# Mutating a minibinder against the RimO TRAM domain

The site on the TRAM domain of the methylthiotransferase RimO from *Kineococcus radiotolerans* poses a problem of mixed chemistry. Acidic side chains and an arginine lie among leucines, a proline and glycine-containing loops, so a binder must accommodate charges, nonpolar patches and exposed backbone together.

Target sequence: EERLGEVVEVLVESVVDEDGDPHVVGRAAHQGPDVDGETELDLPAGFVVHVGDLVTARVTGVAGADLLAEPLV

Starting 93-residue minibinder: SRRENALRDALKGAIENGNPKAIRMALERFAAYGMSKVEKAGDEAKKVIKEFITELESIRSILESNKDKLSEDDYKELLSNVNKEIEKFKKLQ

Predicted starting complex, target first:
């Protein structure tokens, strides 16, 4: 909740196609390599990402250590 | 491990994308993970050190293979960064 609306840079670590619906996960700066927590990106239609991309995103959801964020287009 | 693989894949992907900021961030995170793993390895530390040296040497080769995607200045900086990380692990041996 404290991170809702925050703008973060997400390094994309995984892109998995789930029946035409990509599941894209990365980690923001505060989610370091030894820290629990990932950020799922909620991508608008036609927005394509690859593993290793940096995506600037706004936090739209919080679940424990995990975040949901949408890209700033 | 799954996290180690994700960090490795992000670093390789950033290099293949030719994004110097992403490469810098991914390398720092991969190397930091490796240092933390060495610290936690106990009697296995020498093995983990050797594994990460091998991993970073592979990353250096991938960077060299993708140098045309980077400015000369960015390539030189990033190559220097990879070499510095390799030396950090070598000093732990």
């Amino acid at each position: 909740e404290e991170r809702l609306g925050e703008v973060v840079e997400v390094l994309v670590e995984s892109v998995v196609d789930e029946d035409g619906d990509p599941h894209v996960v990365g980690r923001a700066a505060h989610q370091g390599p030894d820290v629990d927590g990932e950020t799922e990106l909620d991508l608008p239609a036609g927005f394509v990402v690859h593993v290793g991309d940096l995506v600037t995103a706004r936090v739209t959801g919080v679940a424990g250590a995990d975040l949901l964020a949408e890209p700033l287009v | 491990s799954r996290r180690e693989n994700a960090l490795r894949d992000a670093l390789k992907g950033a290099i293949e994308n030719g994004n110097p900021k992403a490469i810098r961030m991914a390398l720092e995170r991969f190397a930091a993970y490796g240092m933390s793993k060495v610290e936690k390895a106990g009697d296995e530390a020498k093995k983990v050190i050797k594994e990460f040296i091998t991993e970073l040497e592979s990353i250096r080769s991938i960077l060299e293979s993708n140098k045309d995607k980077l400015s000369e200045d960015d390539y030189k900086e990033l190559l220097s960064n990879v070499n510095k990380e390799i030396e950090k692990f070598k000093k732990l041996q």

All structures were modelled, and every effect on binding was judged from a predicted interface rather than measured.

## Trial 1: N17R

Binder Asn17, in helix 1, hydrogen-bonded to target Asp53 and the Val51 backbone. Predicted affinity rose with N17R, which became the running best. The arginine formed a salt bridge with Asp53 and lay against target His50, hydrogen-bonding to it. Its reach and positive charge probably suited this acidic edge.

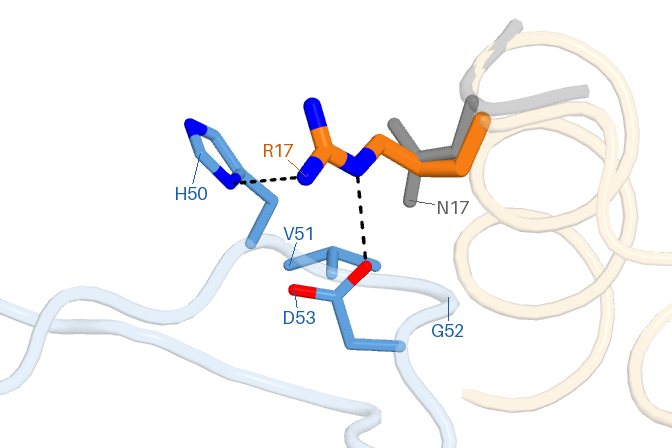
N17R near target His50 and Asp53, with the old side chain gray, the new one orange and target residues blue. Each close-up shows one of several predicted models, with close polar atoms joined by dashes; the text counts only contacts that most of the models share.

## Trial 2: D9E, A14R and R29Q

In helix 1, binder Asp9 grazed target Val51 and Ala14 rested on Gly52. Binder Arg29, in helix 2, hydrogen-bonded to the target backbone from Arg27 to Ala29 and touched Pro33. The combination was predicted to be severely damaging and was dropped. No reliable pose emerged; crowding at Gly52 is one possible cause.

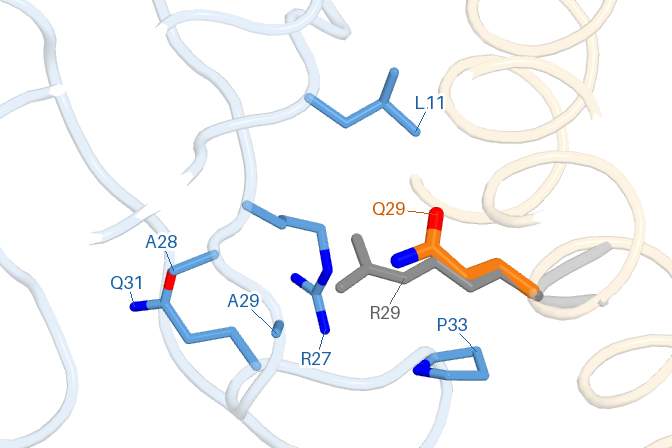
R29Q laid onto the earlier pose, near target Arg27, Ala28 and Ala29.

## Trial 3: D43S

Binder Asp43 sat in a loop without persistent target contacts. D43S was predicted to be tolerated, leaving the running best unchanged. Serine likewise stayed clear of the target.

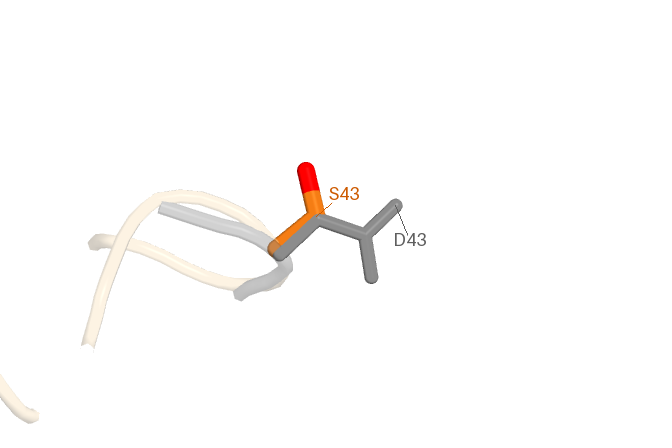
D43S, with no target residue close enough to draw.

## Trial 4: K21Y

Binder Lys21, in helix 2, formed a salt bridge with target Glu9 and leaned on Leu54. K21Y underperformed in silico and was discarded. Tyrosine kept the Leu54 contact but lost the charge pairing, a plausible cost, and binder Arg29 left target Pro33.

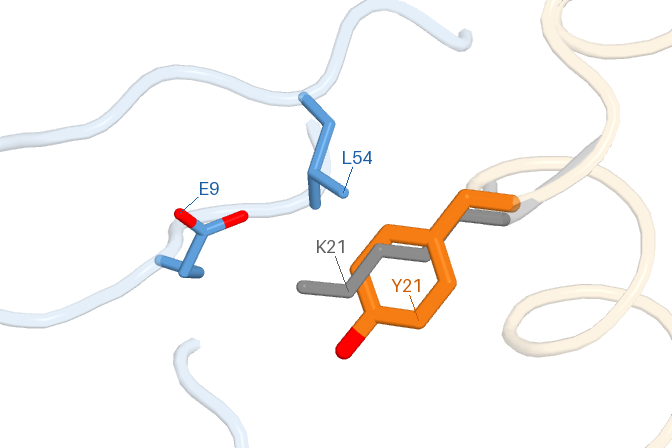
K21Y beside target Glu9 and Leu54.

## Trial 5: A10M, R29K and A32I

Binder Ala10, in helix 1, sat against target Leu11 and Glu13. In helix 2, Arg29 bonded to target backbone and Ala32 skimmed target Pro33. Predicted affinity fell sharply, and the set was rejected. Met10 additionally reached target Val12, Ile32 met Pro33, and Lys29 bonded to the Ala28, Ala29 and Gln31 backbone. Methionine may have been too bulky, although no mutation was isolated.

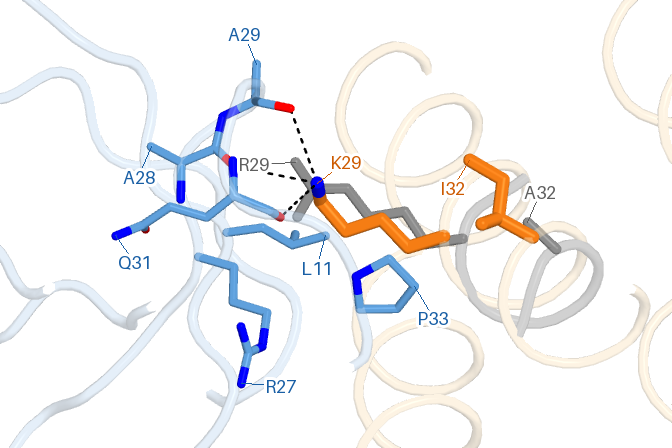
R29K and A32I near target Ala28, Ala29, Gln31 and Pro33.

## Trial 6: R3Y, R17K and R29Y

Binder Arg3, in helix 1, paired with target Asp36 and hydrogen-bonded to the Pro33 backbone. Arg17 engaged target His50 and Asp53, and Arg29 the backbone around Ala28. These mutations were computed to be highly unfavorable and were not kept. Tyr3 bonded to target Arg27, Lys17 retained His50, and Tyr29 covered Gly32 and Pro33. The salt bridges to Asp36 and Asp53 disappeared, perhaps outweighing the new packing.

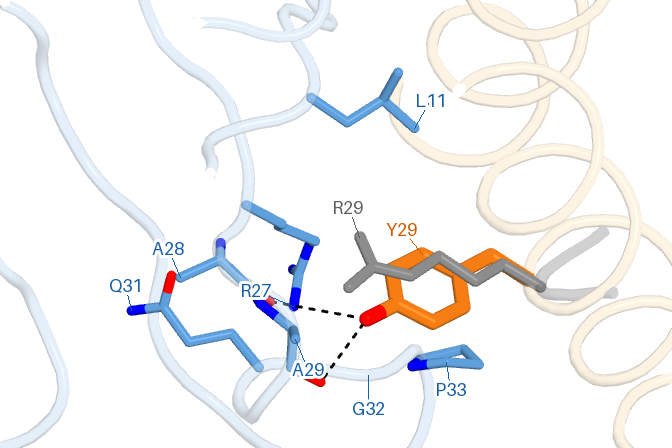
R29Y near target Ala28, Ala29, Gly32 and Pro33.

## Trial 7: G13Y

Binder Gly13, in helix 1, lightly contacted target Val51 and Gly52. G13Y was expected to reduce affinity greatly, so glycine stayed. The ring settled against Val51, but its bulk may have hindered the helix's close approach.

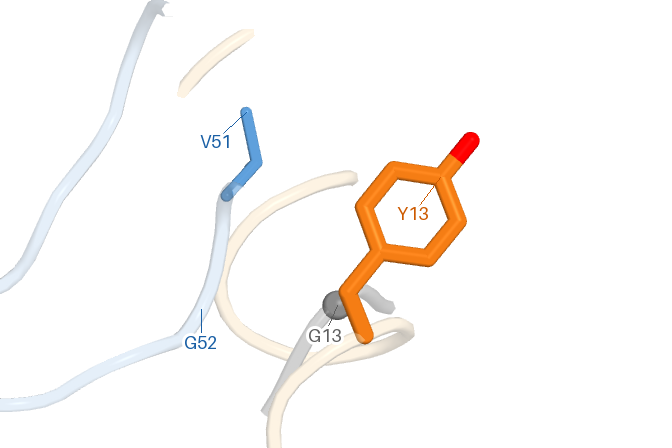
G13Y beside target Val51 and Gly52.

## Trial 8: A10S

Binder Ala10 faced target Leu11 and Glu13. With A10S, predicted affinity was essentially unchanged, and the running best stood. Serine preserved both contacts, probably because it is nearly as small as alanine.

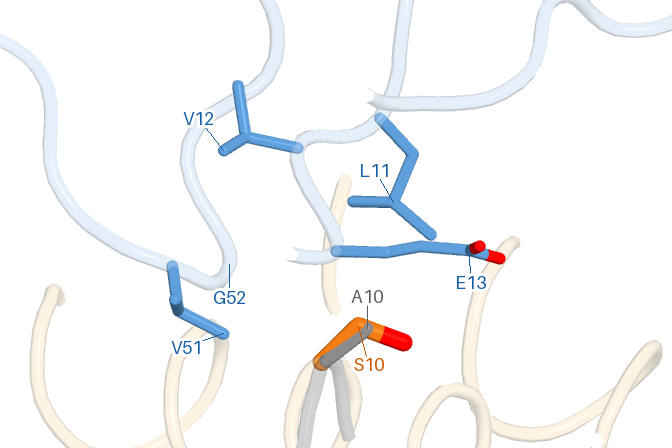
A10S facing target Leu11 and Glu13.

## Trial 9: A10L

The same binder alanine, against target Leu11 and Glu13, became leucine. The variant underperformed badly in silico and was set aside. Leucine touched both residues, but binder Ala6, Leu7 and Ala14 lost target Glu13, Pro33 and Gly52, respectively. Given the tolerance of serine, the larger side chain likely wedged helix 1 away.

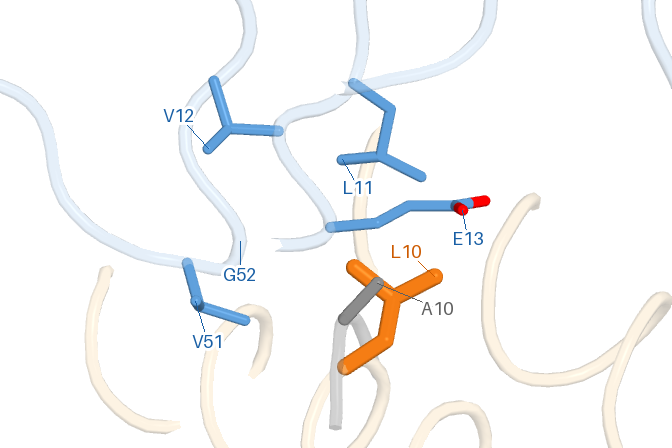
A10L facing target Leu11 and Glu13.

## Trial 10: R3K

Binder Arg3 bonded to target Asp36 and the Pro33 backbone, close to the like-charged Arg27. R3K was computed to be neutral and was not adopted. Lysine kept the backbone bond and lay along Arg27 and Pro33 without the Asp36 salt bridge, suggesting that this bridge was dispensable here.

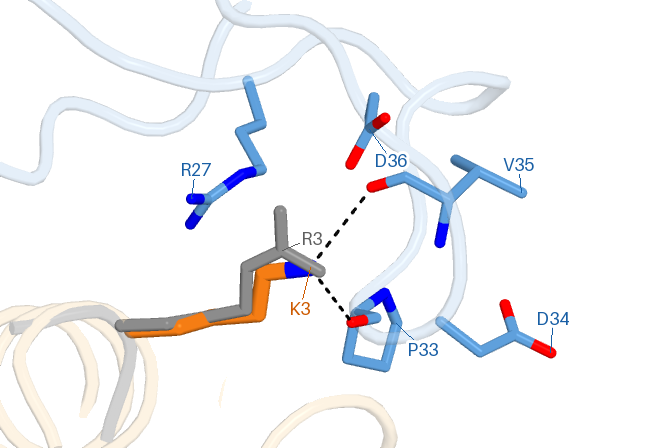
R3K near target Arg27, Pro33 and Asp36.

## Trial 11: M25W

Binder Met25, in helix 2, contacted target Ala29 and Leu54. Predicted affinity held steady with M25W, and methionine was retained. Tryptophan kept both contacts and added target Glu9, so there appeared to be room for bulk but little reward.

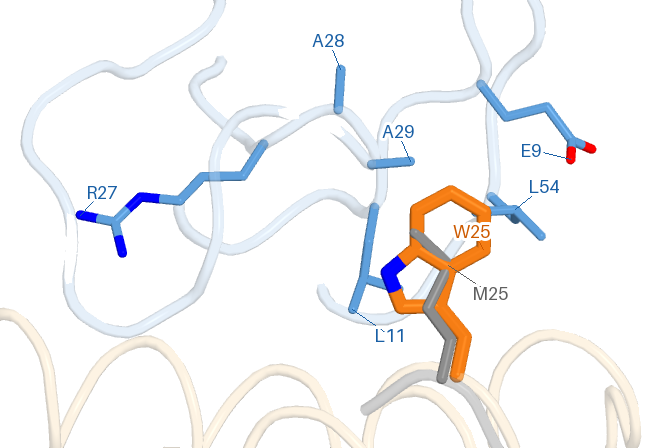
M25W near target Glu9, Ala29 and Leu54.

## Trial 12: A6L, R29L and F30L

Binder Ala6, in helix 1, touched target Glu13. In helix 2, Arg29 bonded to target backbone near the positively charged Arg27, while Phe30 had no stable target contact. Together the mutations were predicted to be advantageous, and this variant became the running best.

Leu6 stayed on Glu13, Leu29 rested against Arg27, and Leu30 remained outside the interface. Binder Arg3 gained hydrogen bonds involving target Arg27 and Gly37, and Met25 reached Ala28. Replacing charge repulsion with nonpolar contact at Arg27 may have helped, but the mutations were not tested separately.

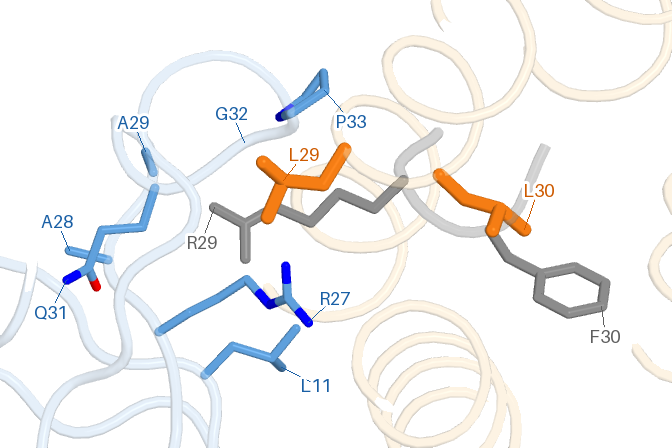
R29L and F30L near target Arg27, Ala28 and Pro33.

## Trial 13: L6D, A22L and S36E

Binder Leu6 lay against target Glu13. In helix 2, Ala22 brushed target Leu11, Gly52 and Leu54, and Ser36 touched Pro33. The trio was computed to be strongly unfavorable and was abandoned. The model found no dependable binding arrangement. Added negative charge facing an acidic surface, or crowding at position 22, could have been responsible.

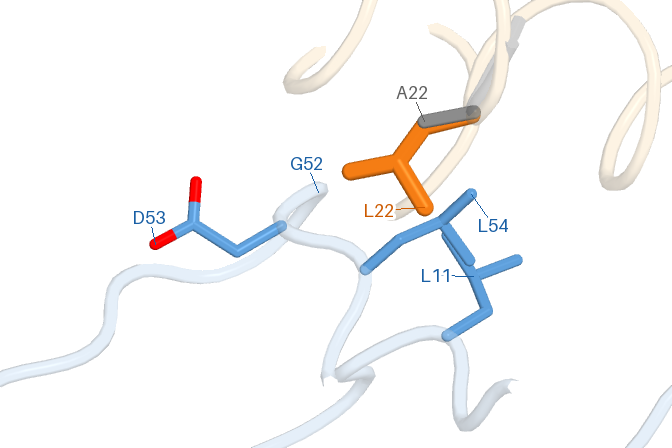
A22L laid onto the earlier pose, near target Leu11, Gly52 and Leu54.

## Trial 14: R3E, R17Y and A26W

Binder Arg3 engaged target Arg27 and Asp36 through Glu38, Arg17 held His50 and Asp53, and Ala26 in helix 2 grazed Leu11. A steep fall in predicted affinity left the running best in place. The pose shifted: Glu3 paired with target Arg27, Tyr17 kept only His50, and Trp26 met Leu11 and Gly52. Binder Ala10 lost its contacts, suggesting that the tryptophan displaced helix 1, though the lost arginine interactions may also have mattered.

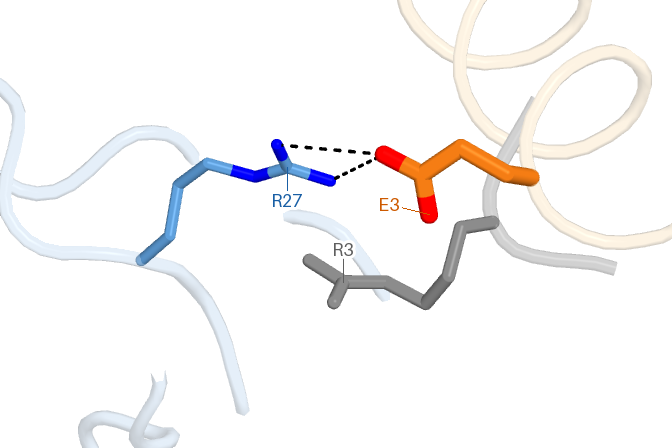
R3E near target Arg27, with the old binder laid onto the new pose.

## Trial 15: R3Y, K21E and Y33F

Binder Arg3 paired with target Asp36, Lys21 contacted Leu54, and Tyr33 in helix 2 hydrogen-bonded to Arg27 and Asp36 while covering Gly32 and Pro33. These mutations were expected to reduce affinity substantially and were not carried forward. Tyr3 touched Arg27 and hydrogen-bonded to Asp36, Glu21 scarcely reached Leu54, and Phe33 kept its packing without the hydroxyl's bonds. Weaker polar pairing and a more negative binder plausibly contributed.

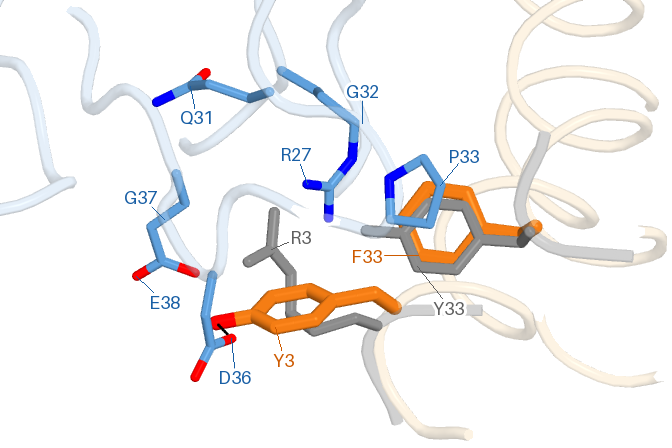
R3Y and Y33F near target Arg27, Pro33 and Asp36.

## Trial 16: R3L, L6F and L29R

Binder Arg3 spanned target Arg27 and the Asp36 region, Leu6 touched Glu13, and Leu29 rested on Arg27. Predicted to be very damaging, this set was rejected. Leu3 made only glancing contacts, Phe6 extended to target Ser14, and Arg29 regained backbone bonds. Binder Tyr33 lost its bond to Arg27, so disruption of the polar network there may explain part of the decline.

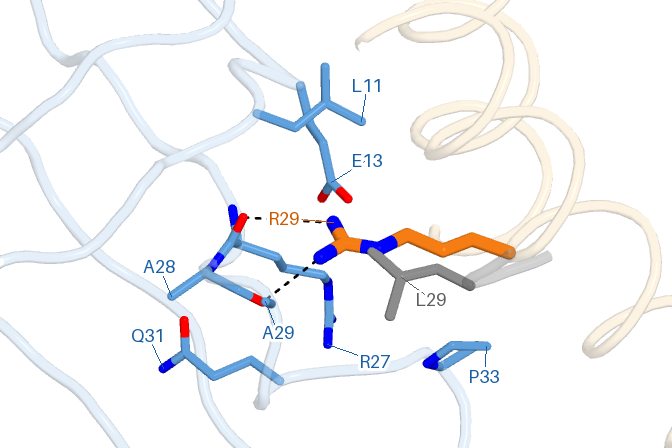
L29R near target Arg27, Ala28 and Pro33.

## The final design and what the predictions favor

The overall best, from trial 12, carried A6L, N17R, R29L and F30L. It far outperformed the starting design in silico, with a confidently predicted interface.

Final sequence: SRRENLLRDALKGAIERGNPKAIRMALELLAAYGMSKVEKAGDEAKKVIKEFITELESIRSILESNKDKLSEDDYKELLSNVNKEIEKFKKLQ

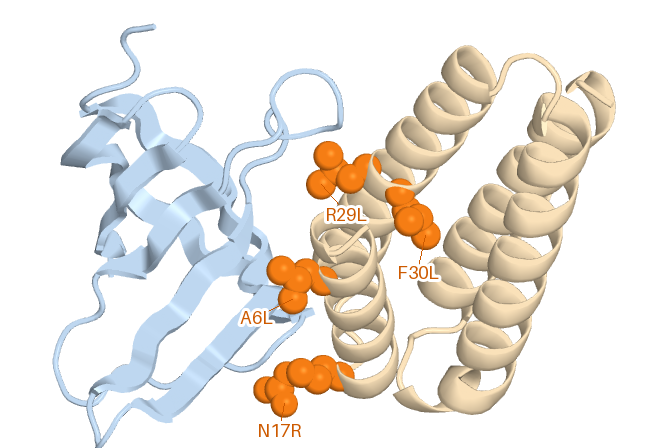
The final complex, with the target pale blue, the binder pale orange and side chains that differ from the start as orange spheres.

On binder helix 1, the predictions favor arginine at position 17 for target His50 and Asp53, and a long cationic residue at position 3, near Asp36. Positions 10 and 13 appear to need small side chains, and alanine at 14 fits against target Gly52.

On helix 2, they favor lysine over tyrosine at position 21 and accept methionine or tryptophan at 25. Tyr33 supplies both a ring for target Pro33 and a hydroxyl for Arg27 and Asp36. Leucines at binder positions 6 and 29, against target Glu13 and Arg27, were favored as a group with Leu30.

The clearest thing to avoid is bulk where helix 1 approaches the target closely, even when it adds contact. Added acidic residues and loss of positive charge at positions 3 and 17 also look unfavorable, although that evidence comes only from combined mutations.